# Mutating a minibinder against a Hyphomicrobiales O-methyltransferase

The target is an O-methyltransferase from Hyphomicrobiales, possibly just one domain of it.

Target sequence: MNDPSARLTQLRARVVELARVQDPYAHIFAGKEFRRDYVAGRTMVWSTLFSDIRDTTTRVLEIGSKEGRSALFWLAFFARAHLTCVDLFPADDGGRFDRNLAAHGPRLRKIVGTSIRALGSLREENAVFDFVYVDGSHQRDDVMIDCLGAWRLLRDGGVMLIDDYTWKPDNPDAERVAPAVDTFLAWHGDAEIILKSHQVAVRKRPA

Starting binder sequence: SKELRDTLIELFATEAAQAPGDDSEEGDVDLVGMPIHEIVRHLQNAPLKQAARMAKRAVEKDPGLTDKQLFLIAPVVMYP

Structure prediction before any mutation:
């Protein structure tokens, strides 16, 4: 097969597998219950990209925690951090999350609910985060709500990482991540782009 | 590793051939020997065709790029 698009897909998958083989964090997933590997190949990128904030990140928010695969990484990588996780935890995701994260109770806060409700409650508590991972709904308006809500909670100099920027490029704009993120970036001149790829990472420049 | 480098070289060559844009190398930035954060910045700011071309050359010509650095470069071109 000489289809360039098919070859690119094969080559990208091979890069991801090569990253998995070299992953120094592979051991943290041993014995855990995950249906899908949403994190494959990403831990090497994350550990490299965020190495300079590793030891000083103490307050982490994740929207879209699901079964807790990325949550395990954030707790292992940001060893000094307390992690707040927000999700609806549909079906048996909540049970899997609880079992997967069982050893991390003192460092973990689980919020069951919609992101808009959770972000509102966190705002009322005057919560502040050093690092936020946005990985929830793929609906444009929900992504915008998540980005704006998380941004308000992010300290000056903090980092926001947003997943799935290139997800489903043929979907209508209302059903994609990219249109929301593009609009968010256009409105926020204080957002310094660290990475703009399948994931978008931005730093909030101090005022 | 050789396997990662060879895979990325082919990936970037294929991407550069497919991406729309100018085949001229005149505006390309020589990334060889640059610190990794500068490499990423130049790649992010270039059109995809040019970014893929510049990344390919960097991987081919800079023996100092570690596998960790290669994994940071890869997504900039893989997911434009």
């Amino acid at each position: 097969m000489n289809d360039p698009s098919a070859r690119l897909t094969q080559l990208r998958a091979r890069v991801v597998e090569l990253a998995r083989v070299q992953d120094p964090y592979a051991h943290i997933f041993a014995g855990k219950e995950f249906r899908r590997d949403y994190v494959a190949g990403r831990t090497m990128v994350w550990s490299t990209l965020f190495s300079d904030i590793r030891d000083t990140t103490t307050r982490v928010l994740e929207i879209g925690s699901k079964e807790g695969r990325s949550a395990l990484f954030w707790l292992a990588f940001f060893a000094r951090a307390h992690l707040t996780c927000v999700d609806l935890f549909p079906a048996d995701d909540g049970g899997r999350f609880d079992r997967n994260l069982a050893a991390h109770g003192p460092r973990l806060r689980k919020i069951v609910g919609t992101s808009i409700r959770a972000l509102g409650s966190l705002r009322e508590e005057n919560a502040v985060f050093d690092f936020v991972y946005v990985d929830g709904s793929h609906q444009r308006d929900d992504v915008m709500i998540d980005c704006l809500g998380a941004w308000r909670l992010l300290r000056d100099g903090g980092v926001m990482l947003i997943d799935d920027y290139t997800w489903k490029p043929d979907n209508p704009d209302a059903e994609r991540v990219a249109p929301a993120v593009d609009t968010f970036l256009a409105w926020h001149g204080d957002a310094e782009i660290i990475l703009k790829s399948h994931q978008v990472a931005v730093r909030k420049r101090p005022a | 590793s050789k396997e990662l480098r060879d895979t990325l070289i082919e990936l970037f060559a294929t991407e550069a051939a497919q991406a729309p844009g100018d085949d001229s190398e005149e505006g390309d930035v020589d990334l060889v020997g640059m610190p990794i954060h500068e490499i990423v910045r130049h790649l992010q700011n270039a059109p995809l065709k040019q970014a893929a071309r510049m990344a390919k050359r960097a991987v081919e010509k800079d023996p100092g790029l570690t596998d960790k650095q290669l994994f940071l470069i890869a997504p900039v071109v893989m997911y434009p």

All structures and binding outcomes here are computed predictions, and none has been checked by experiment.

## Mutant 1: Gln18 to Met

The starting binder is the first template, meaning the best design so far. Its Gln18, in helix 1, rests on target Pro4 and hydrogen bonds to the backbone of target Ser5. If it were changed to Met, binding would probably be unaffected.

Met lies against both target residues but cannot make the hydrogen bond. The added packing may offset that loss, and the template stays as it is.

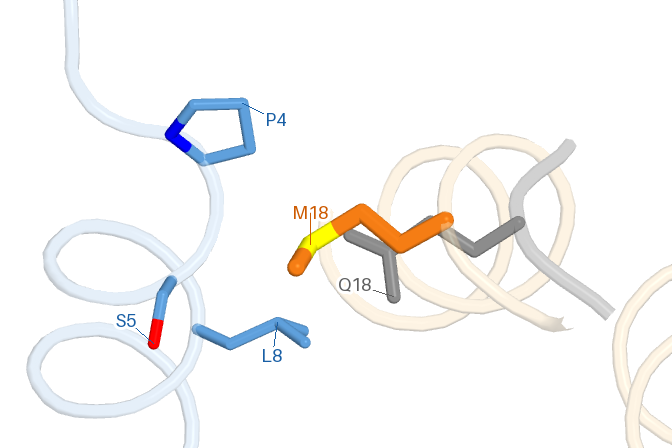
Gln18 to Met, with the old side chain in gray, the new one in orange, and target Pro4, Ser5 and Leu8 in blue. Dashes in these pictures mark polar contacts in a single prediction; only those that persist from model to model count as bonds in the text.

## Mutant 2: Tyr79 to Phe

Tyr79, in the binder's C-terminal loop, leans on target His198 and makes a backbone hydrogen bond to target Ser197. The binder bearing Phe here is predicted to stick about as well as the template.

Phe, which is Tyr without the hydroxyl, only grazes those two residues. This suggests that the original contacts contribute little. Phe is not kept.

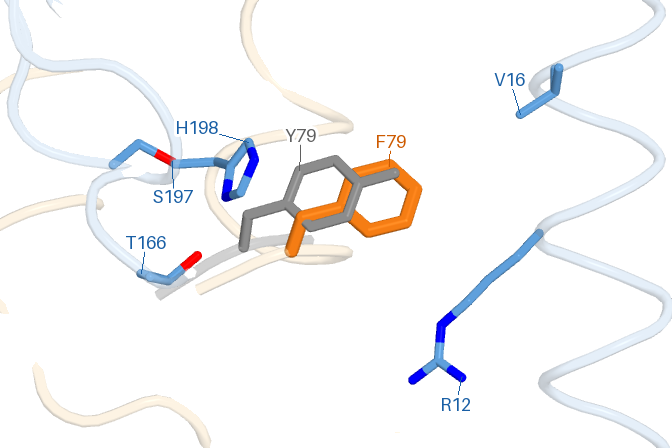
Tyr79 to Phe, shown with target Arg12, Val16, Thr166, Ser197 and His198.

## Mutant 3: Glu10 to Leu

Binder Glu10, in helix 1, forms a salt bridge with target Arg7 and touches target Leu11. Leu, when placed here, leaves predicted binding about where it was.

The contact with target Leu11 survives and the salt bridge goes. Exposed ion pairs often give little net benefit because water competes for both charges, which may be the case here. Glu10 stays.

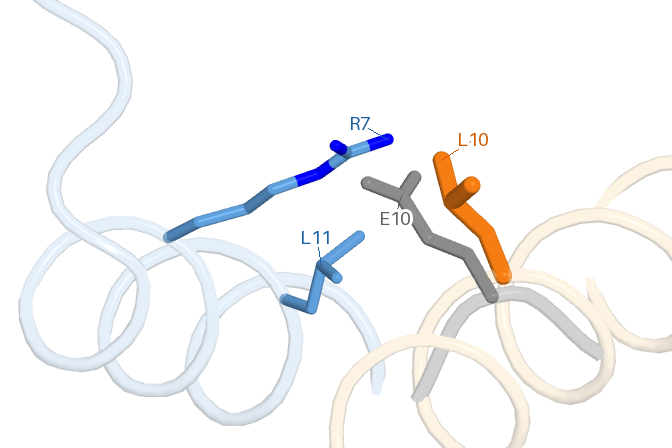
Glu10 to Leu beside target Arg7 and Leu11.

## Mutant 4: Ala74 to Ile and Pro75 to Leu

In binder helix 4, Ala74 just reaches target Val15, while Pro75 sits on target Val45 and makes a backbone hydrogen bond to target Ser197. When Ile74 and Leu75 are introduced together, the modelled complex is weaker.

Ile74 now presses on target Val15, Leu75 adds target Leu195 to the proline's contacts, and binder Lys68 meets target Met44. However, binder Leu8 leaves target Val15, binder Leu72 leaves target Leu49, and binder Met78 loses its backbone hydrogen bond to target Arg12. The extra bulk may disturb how the helices sit, though neither mutation can be blamed individually. Both are dropped.

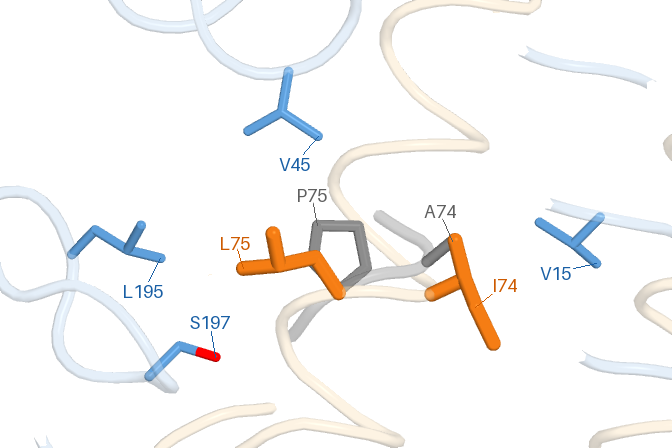
Ala74 to Ile and Pro75 to Leu, with target Val15, Val45, Leu195 and Ser197.

## Mutant 5: Glu15 to Ser

Glu15, in binder helix 1, lies against target Leu8 and forms a salt bridge with target Arg12. Shortening it to Ser has essentially no effect on predicted binding.

Ser loses the salt bridge and hardly reaches target Leu8. Binder Val77 gains a backbone hydrogen bond to target Arg12, while binder Phe71 loses contact with target Val15, Leu18 and Gln22. The contacts don't explain why these losses cost so little. The template is unchanged.

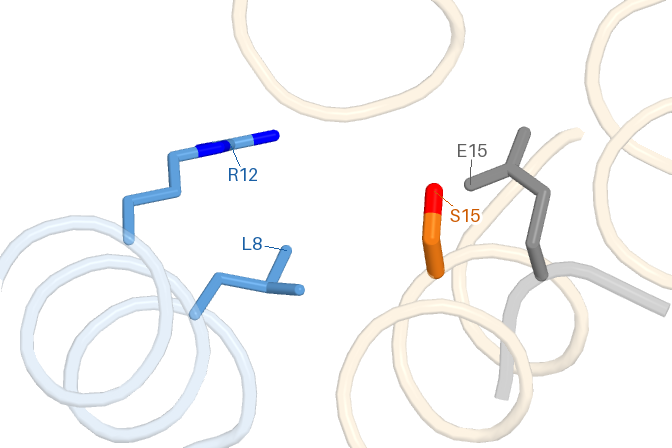
Glu15 to Ser next to target Leu8 and Arg12.

## Mutant 6: Thr14 to Gln

Binder Thr14, also in helix 1, touches target Pro4 and Leu8. Swap in Gln, and the binder is expected to bind much as before.

Gln only brushes target Pro4, Arg7, Leu8 and Leu11. Binder Gln18 moves its hydrogen bond from the backbone of target Ser5 to that of Pro4, and target Arg12 loses its packing with binder Leu11 and its hydrogen bond with binder Met78. This region seems to tolerate some rearrangement. Thr14 stays.

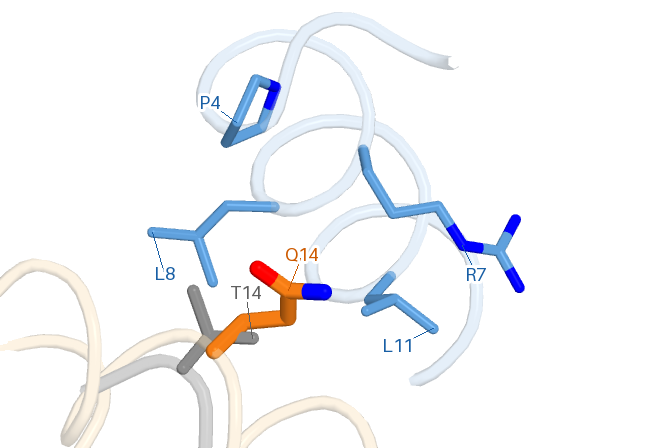
Thr14 to Gln, with target Pro4, Arg7, Leu8 and Leu11.

## Mutant 7: Gln18 to Asn

Binder Gln18 contacts target Pro4 and the Ser5 backbone. If it were shortened to Asn, binding would probably stay about the same.

Asn touches target Pro4 and Leu8 without the hydrogen bond, and binder Leu11 comes off target Arg12. As with Met, the bond to Ser5 looks dispensable. Asn is not carried forward.

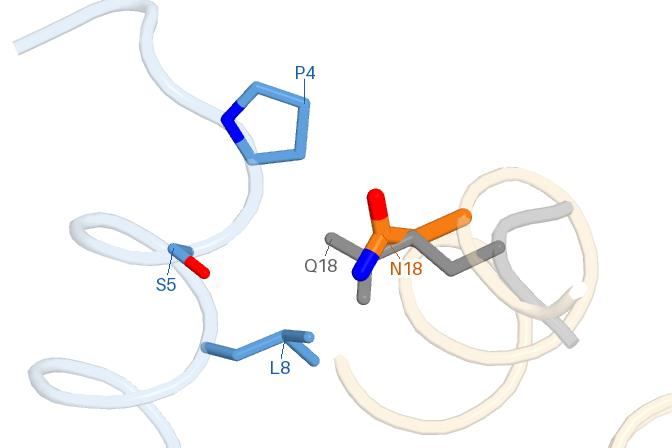
Gln18 to Asn near target Pro4, Ser5 and Leu8.

## Mutant 8: Glu15 to Leu and Gln18 to Met

This pair replaces two polar residues in binder helix 1: Glu15, which contacts target Leu8 and Arg12, and Gln18, which contacts target Pro4 and Ser5. The double mutant is predicted to hold the target about as well as the template does.

Both new side chains lie on target Leu8, and Met also covers target Pro4 and Ser5. Exchanging a salt bridge and a hydrogen bond for nonpolar contact appears to be an even trade, and the pair is not adopted.

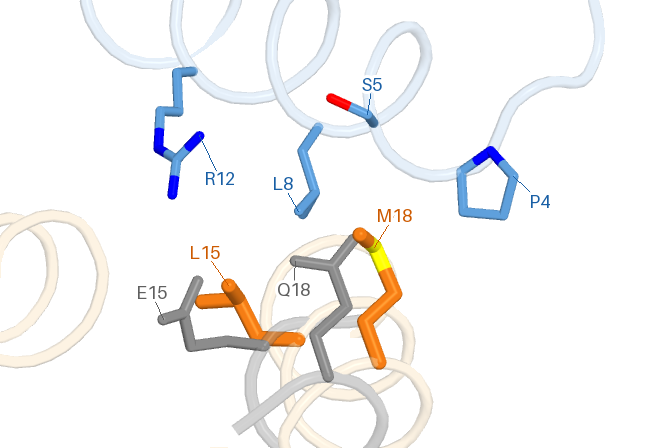
Glu15 to Leu and Gln18 to Met, with target Pro4, Ser5, Leu8 and Arg12.

## Mutant 9: Tyr79 to Gln

Binder Tyr79 has its loop contacts with target Ser197 and His198. Gln, when placed here, shifts predicted binding favorably.

Gln79 makes only a glancing contact with target Arg12. Binder Leu11 also stops touching that arginine, binder Met78 loses its hydrogen bond to it, and binder Gln18 loses its bond to target Ser5. The contacts therefore don't account for the gain. Gln79 joins the template.

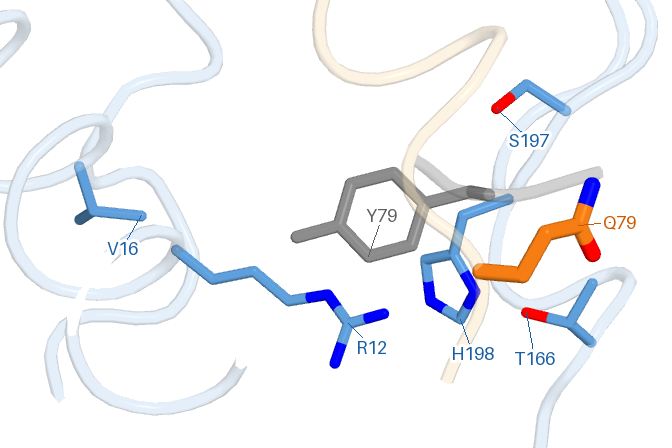
Tyr79 to Gln, shown with target Arg12, Val16, Thr166, Ser197 and His198.

## Mutant 10: Gln18 to Met and Glu26 to Asp

In the new template, Gln18 touches only target Pro4, and binder loop residue Glu26 has no lasting contact with the target. When Met18 and Asp26 are introduced, the computed complex is about as tight as before.

Met adds target Ser5, and binder Leu11 returns to target Arg12. Asp26 keeps the negative charge and likewise finds no steady partner, so it probably matters little. Neither mutation is kept.

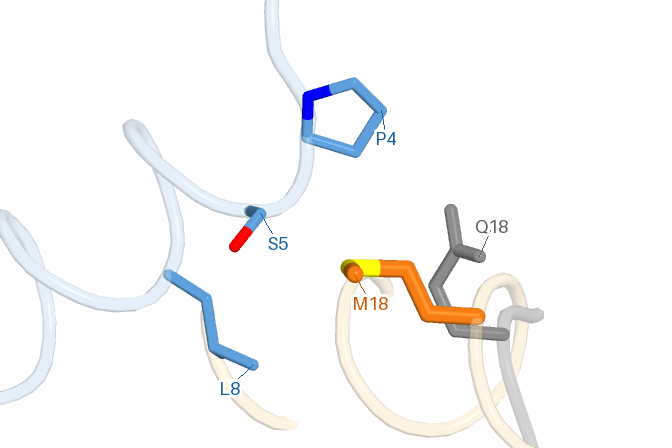
Gln18 to Met alongside target Pro4, Ser5 and Leu8.

## Mutant 11: Gln18 to Met

Here binder Gln18, resting on target Pro4, becomes Met with Glu26 left alone. What this does to predicted binding is leave it roughly as is.

Met spreads over target Pro4, Ser5 and Leu8, and binder Leu11 again meets target Arg12. The tip of this target helix may be too exposed to reward extra packing. Gln18 stays.

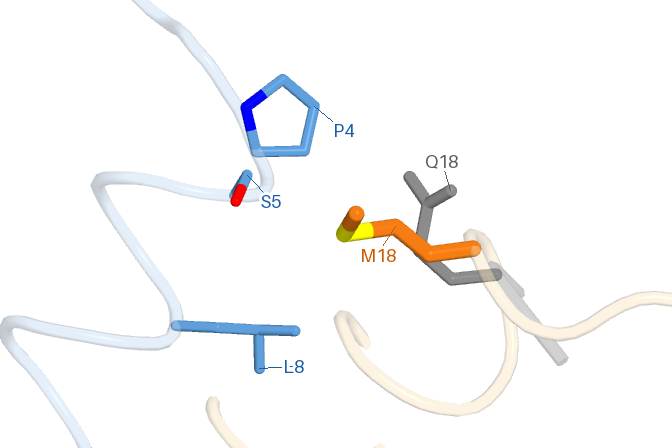
Gln18 to Met, with target Pro4, Ser5 and Leu8 drawn.

## Mutant 12: Thr14 to Leu

Binder Thr14 now contacts just target Leu8. Put Leu there, and the binder is expected to bind about as readily as before.

Leu keeps that contact and adds target Arg7. Since Thr, Gln and Leu all fare similarly, this position seems permissive. The template keeps Thr.

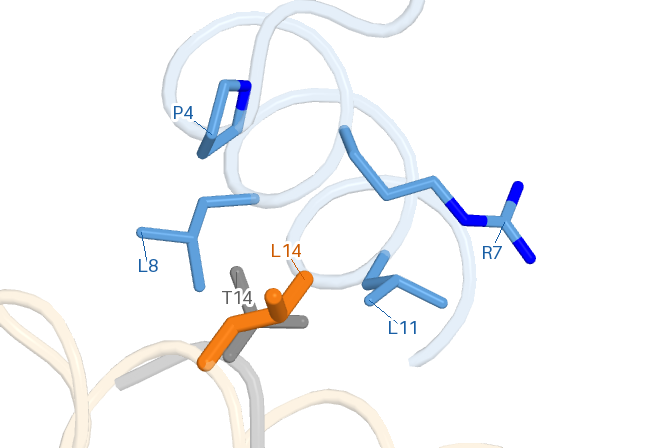
Thr14 to Leu among target Pro4, Arg7, Leu8 and Leu11.

## Mutant 13: Lys68 to Leu

Lys68, in binder helix 4, lies against target Thr48. If it were replaced with Leu, binding would probably improve.

Leu nestles against target Pro24 and Met44 and makes a backbone hydrogen bond to Thr48. Pro and Met offer a nonpolar surface, which likely suits a branched hydrocarbon better than a flexible chain with a charged tip. Leu68 is carried forward.

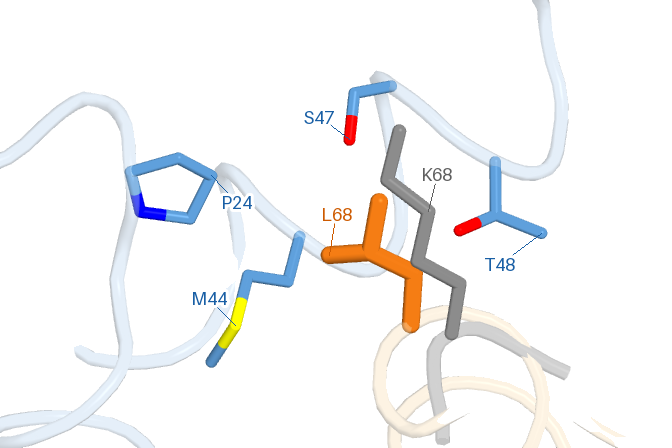
Lys68 to Leu, with target Pro24, Met44, Ser47 and Thr48.

## Mutant 14: Glu15 to Leu and Pro75 to Asp

In this template, Glu15 touches target Leu8, and Pro75 makes a backbone hydrogen bond to target Ser197. The binder bearing Leu15 and Asp75 is predicted to stick better than the template.

Leu15 stays on target Leu8. Asp75 keeps the backbone bond, contacts target Val45 and forms a salt bridge with target Arg42. That charge pairing is a plausible explanation, particularly as Leu15 brings no gain alongside Met18. Still, neither mutation is tried alone, so the credit belongs to the pair. Both enter the template.

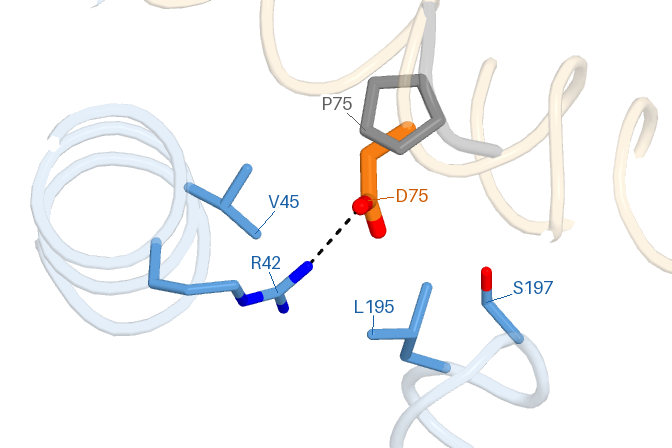
Pro75 to Asp, with target Arg42, Val45, Leu195 and Ser197.

## Mutant 15: Met54 to Gln

Met54, in binder helix 3, has no persistent contact with the target. Placing Gln here leaves computed binding about level.

Gln finds no steady partner either, which probably explains the result. At the binder's tail, Gln79 gains a hydrogen bond to target Ser197 while Pro80 leaves target His198. Met54 stays.

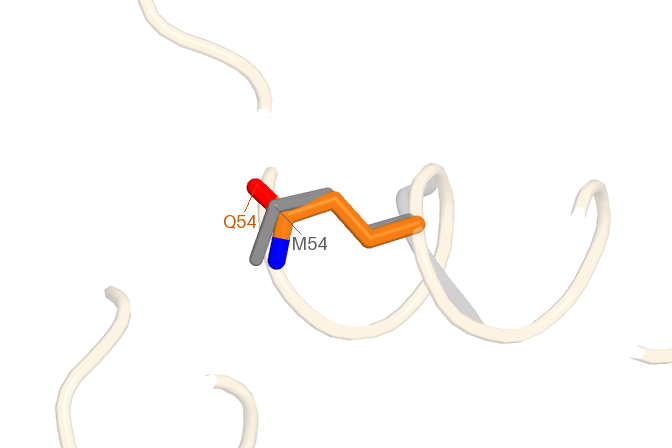
Met54 to Gln, with no target residue near enough to draw.

## Mutant 16: Gln79 to Tyr

Binder Gln79 now rests on target Ser197. When the original Tyr is restored, the modelled complex is about equally tight.

Tyr touches target Ser197 and His198, while binder Pro80 loses His198. Binder Leu11 gains target Leu8, and binder Asp75 gains a hydrogen bond to Ser197. The earlier advantage of Gln over Tyr thus seems to depend on the rest of the design. The template keeps Gln79.

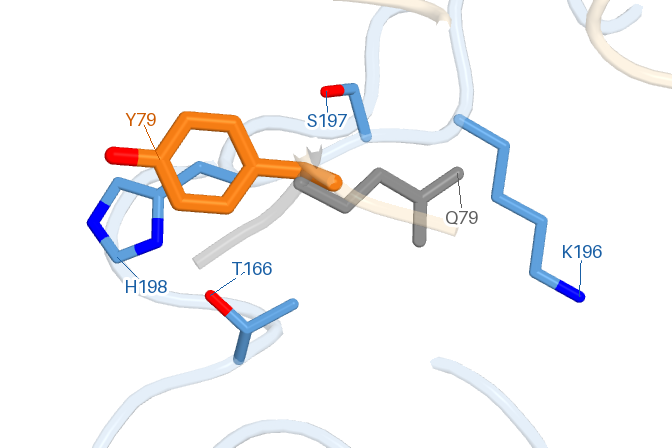
Gln79 to Tyr near target Thr166, Lys196, Ser197 and His198.

## Mutant 17: Gln18 to Met

Binder Gln18 still touches target Pro4, now with Leu15 one helical turn away. Changing it to Met makes little difference to predicted binding.

Met covers target Pro4, Ser5 and Leu8. Binder Leu11 and Thr14 pick up target Leu8 and Pro4 respectively, and binder Pro80 leaves target His198. Extra contact at this edge again seems to count for little, and Met is not kept.

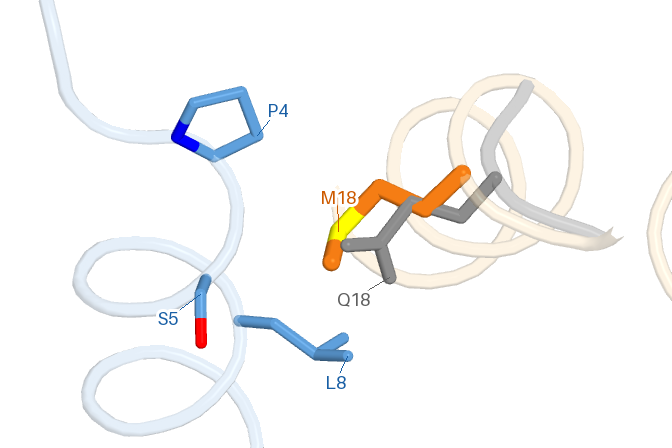
Gln18 to Met in close-up with target Pro4, Ser5 and Leu8.

## Mutant 18: Val40 to Asn

Val40, in binder helix 2, lightly brushes target Ile194 and Leu195. Make it Asn, and the binder is predicted to bind less readily.

Asn hydrogen bonds to the Ile194 backbone, but binder Gln44 loses its own bond there, and binder Leu72 comes away from target Leu49. Asn may simply take over an existing interaction while putting a polar group beside nonpolar residues. Val40 stays.

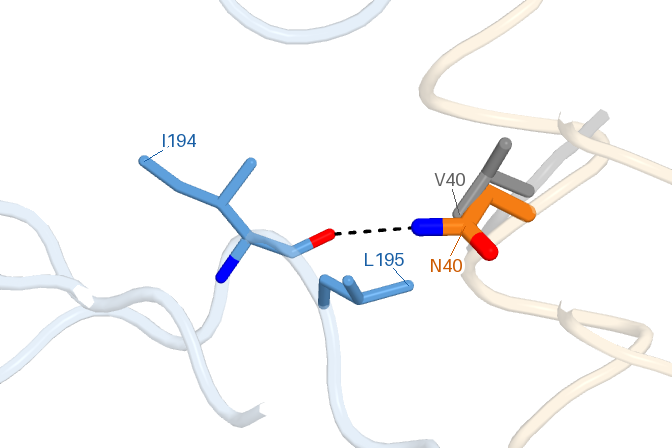
Val40 to Asn beside target Ile194 and Leu195.

## The final design

The best design is mutant 14, which carries Glu15 to Leu, Lys68 to Leu, Pro75 to Asp and Tyr79 to Gln. It is predicted to bind far better than the starting binder, and its interface is modelled with confidence.

Final binder sequence: SKELRDTLIELFATLAAQAPGDDSEEGDVDLVGMPIHEIVRHLQNAPLKQAARMAKRAVEKDPGLTDLQLFLIADVVMQP

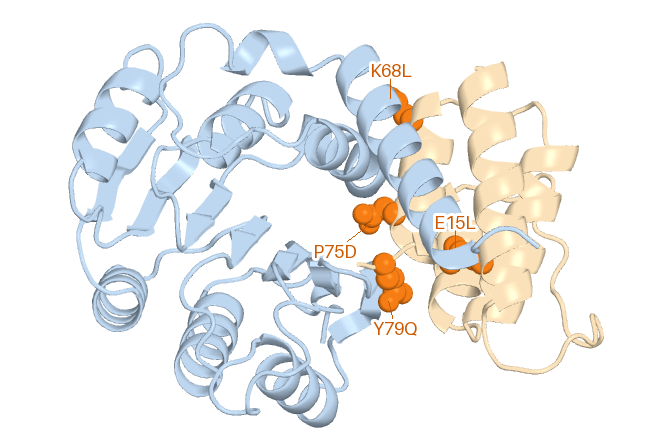
The final complex, with the target in pale blue, the binder in pale orange and the side chains that differ from the start as orange spheres.

## What this target wants from a binder

The predictions favor a largely nonpolar face on binder helix 4. Leu68 sits on target Met44, Leu72 on target Thr48 and Leu49, and Met78 on target Arg12 and Val15, while Phe71 spans target Val15, Leu18, Ala19, Gln22 and Met44. Of these, only Leu68 is tested by mutation. An acid at binder position 75, facing target Arg42, is also favored, at least together with Leu15.

Binder helix 1 lines the target's N-terminal helix. Its leucines at 4, 11 and 15 meet target Leu18, Leu11 and Leu8, and its Glu3 and Glu10 pair with target Arg14 and Arg7, although the Glu10 charge appears optional. From helix 2, the amide of binder Gln44 bonds to the backbone of target Ile194 and Lys196.

Binder positions 14 and 18 accept polar or nonpolar residues with little predicted effect, and Gln79 beats Tyr in only one of two backgrounds. The predictions argue against Asn at binder position 40 and against the bulky combination of Ile74 and Leu75, both of which gain local contacts while losing others across the interface.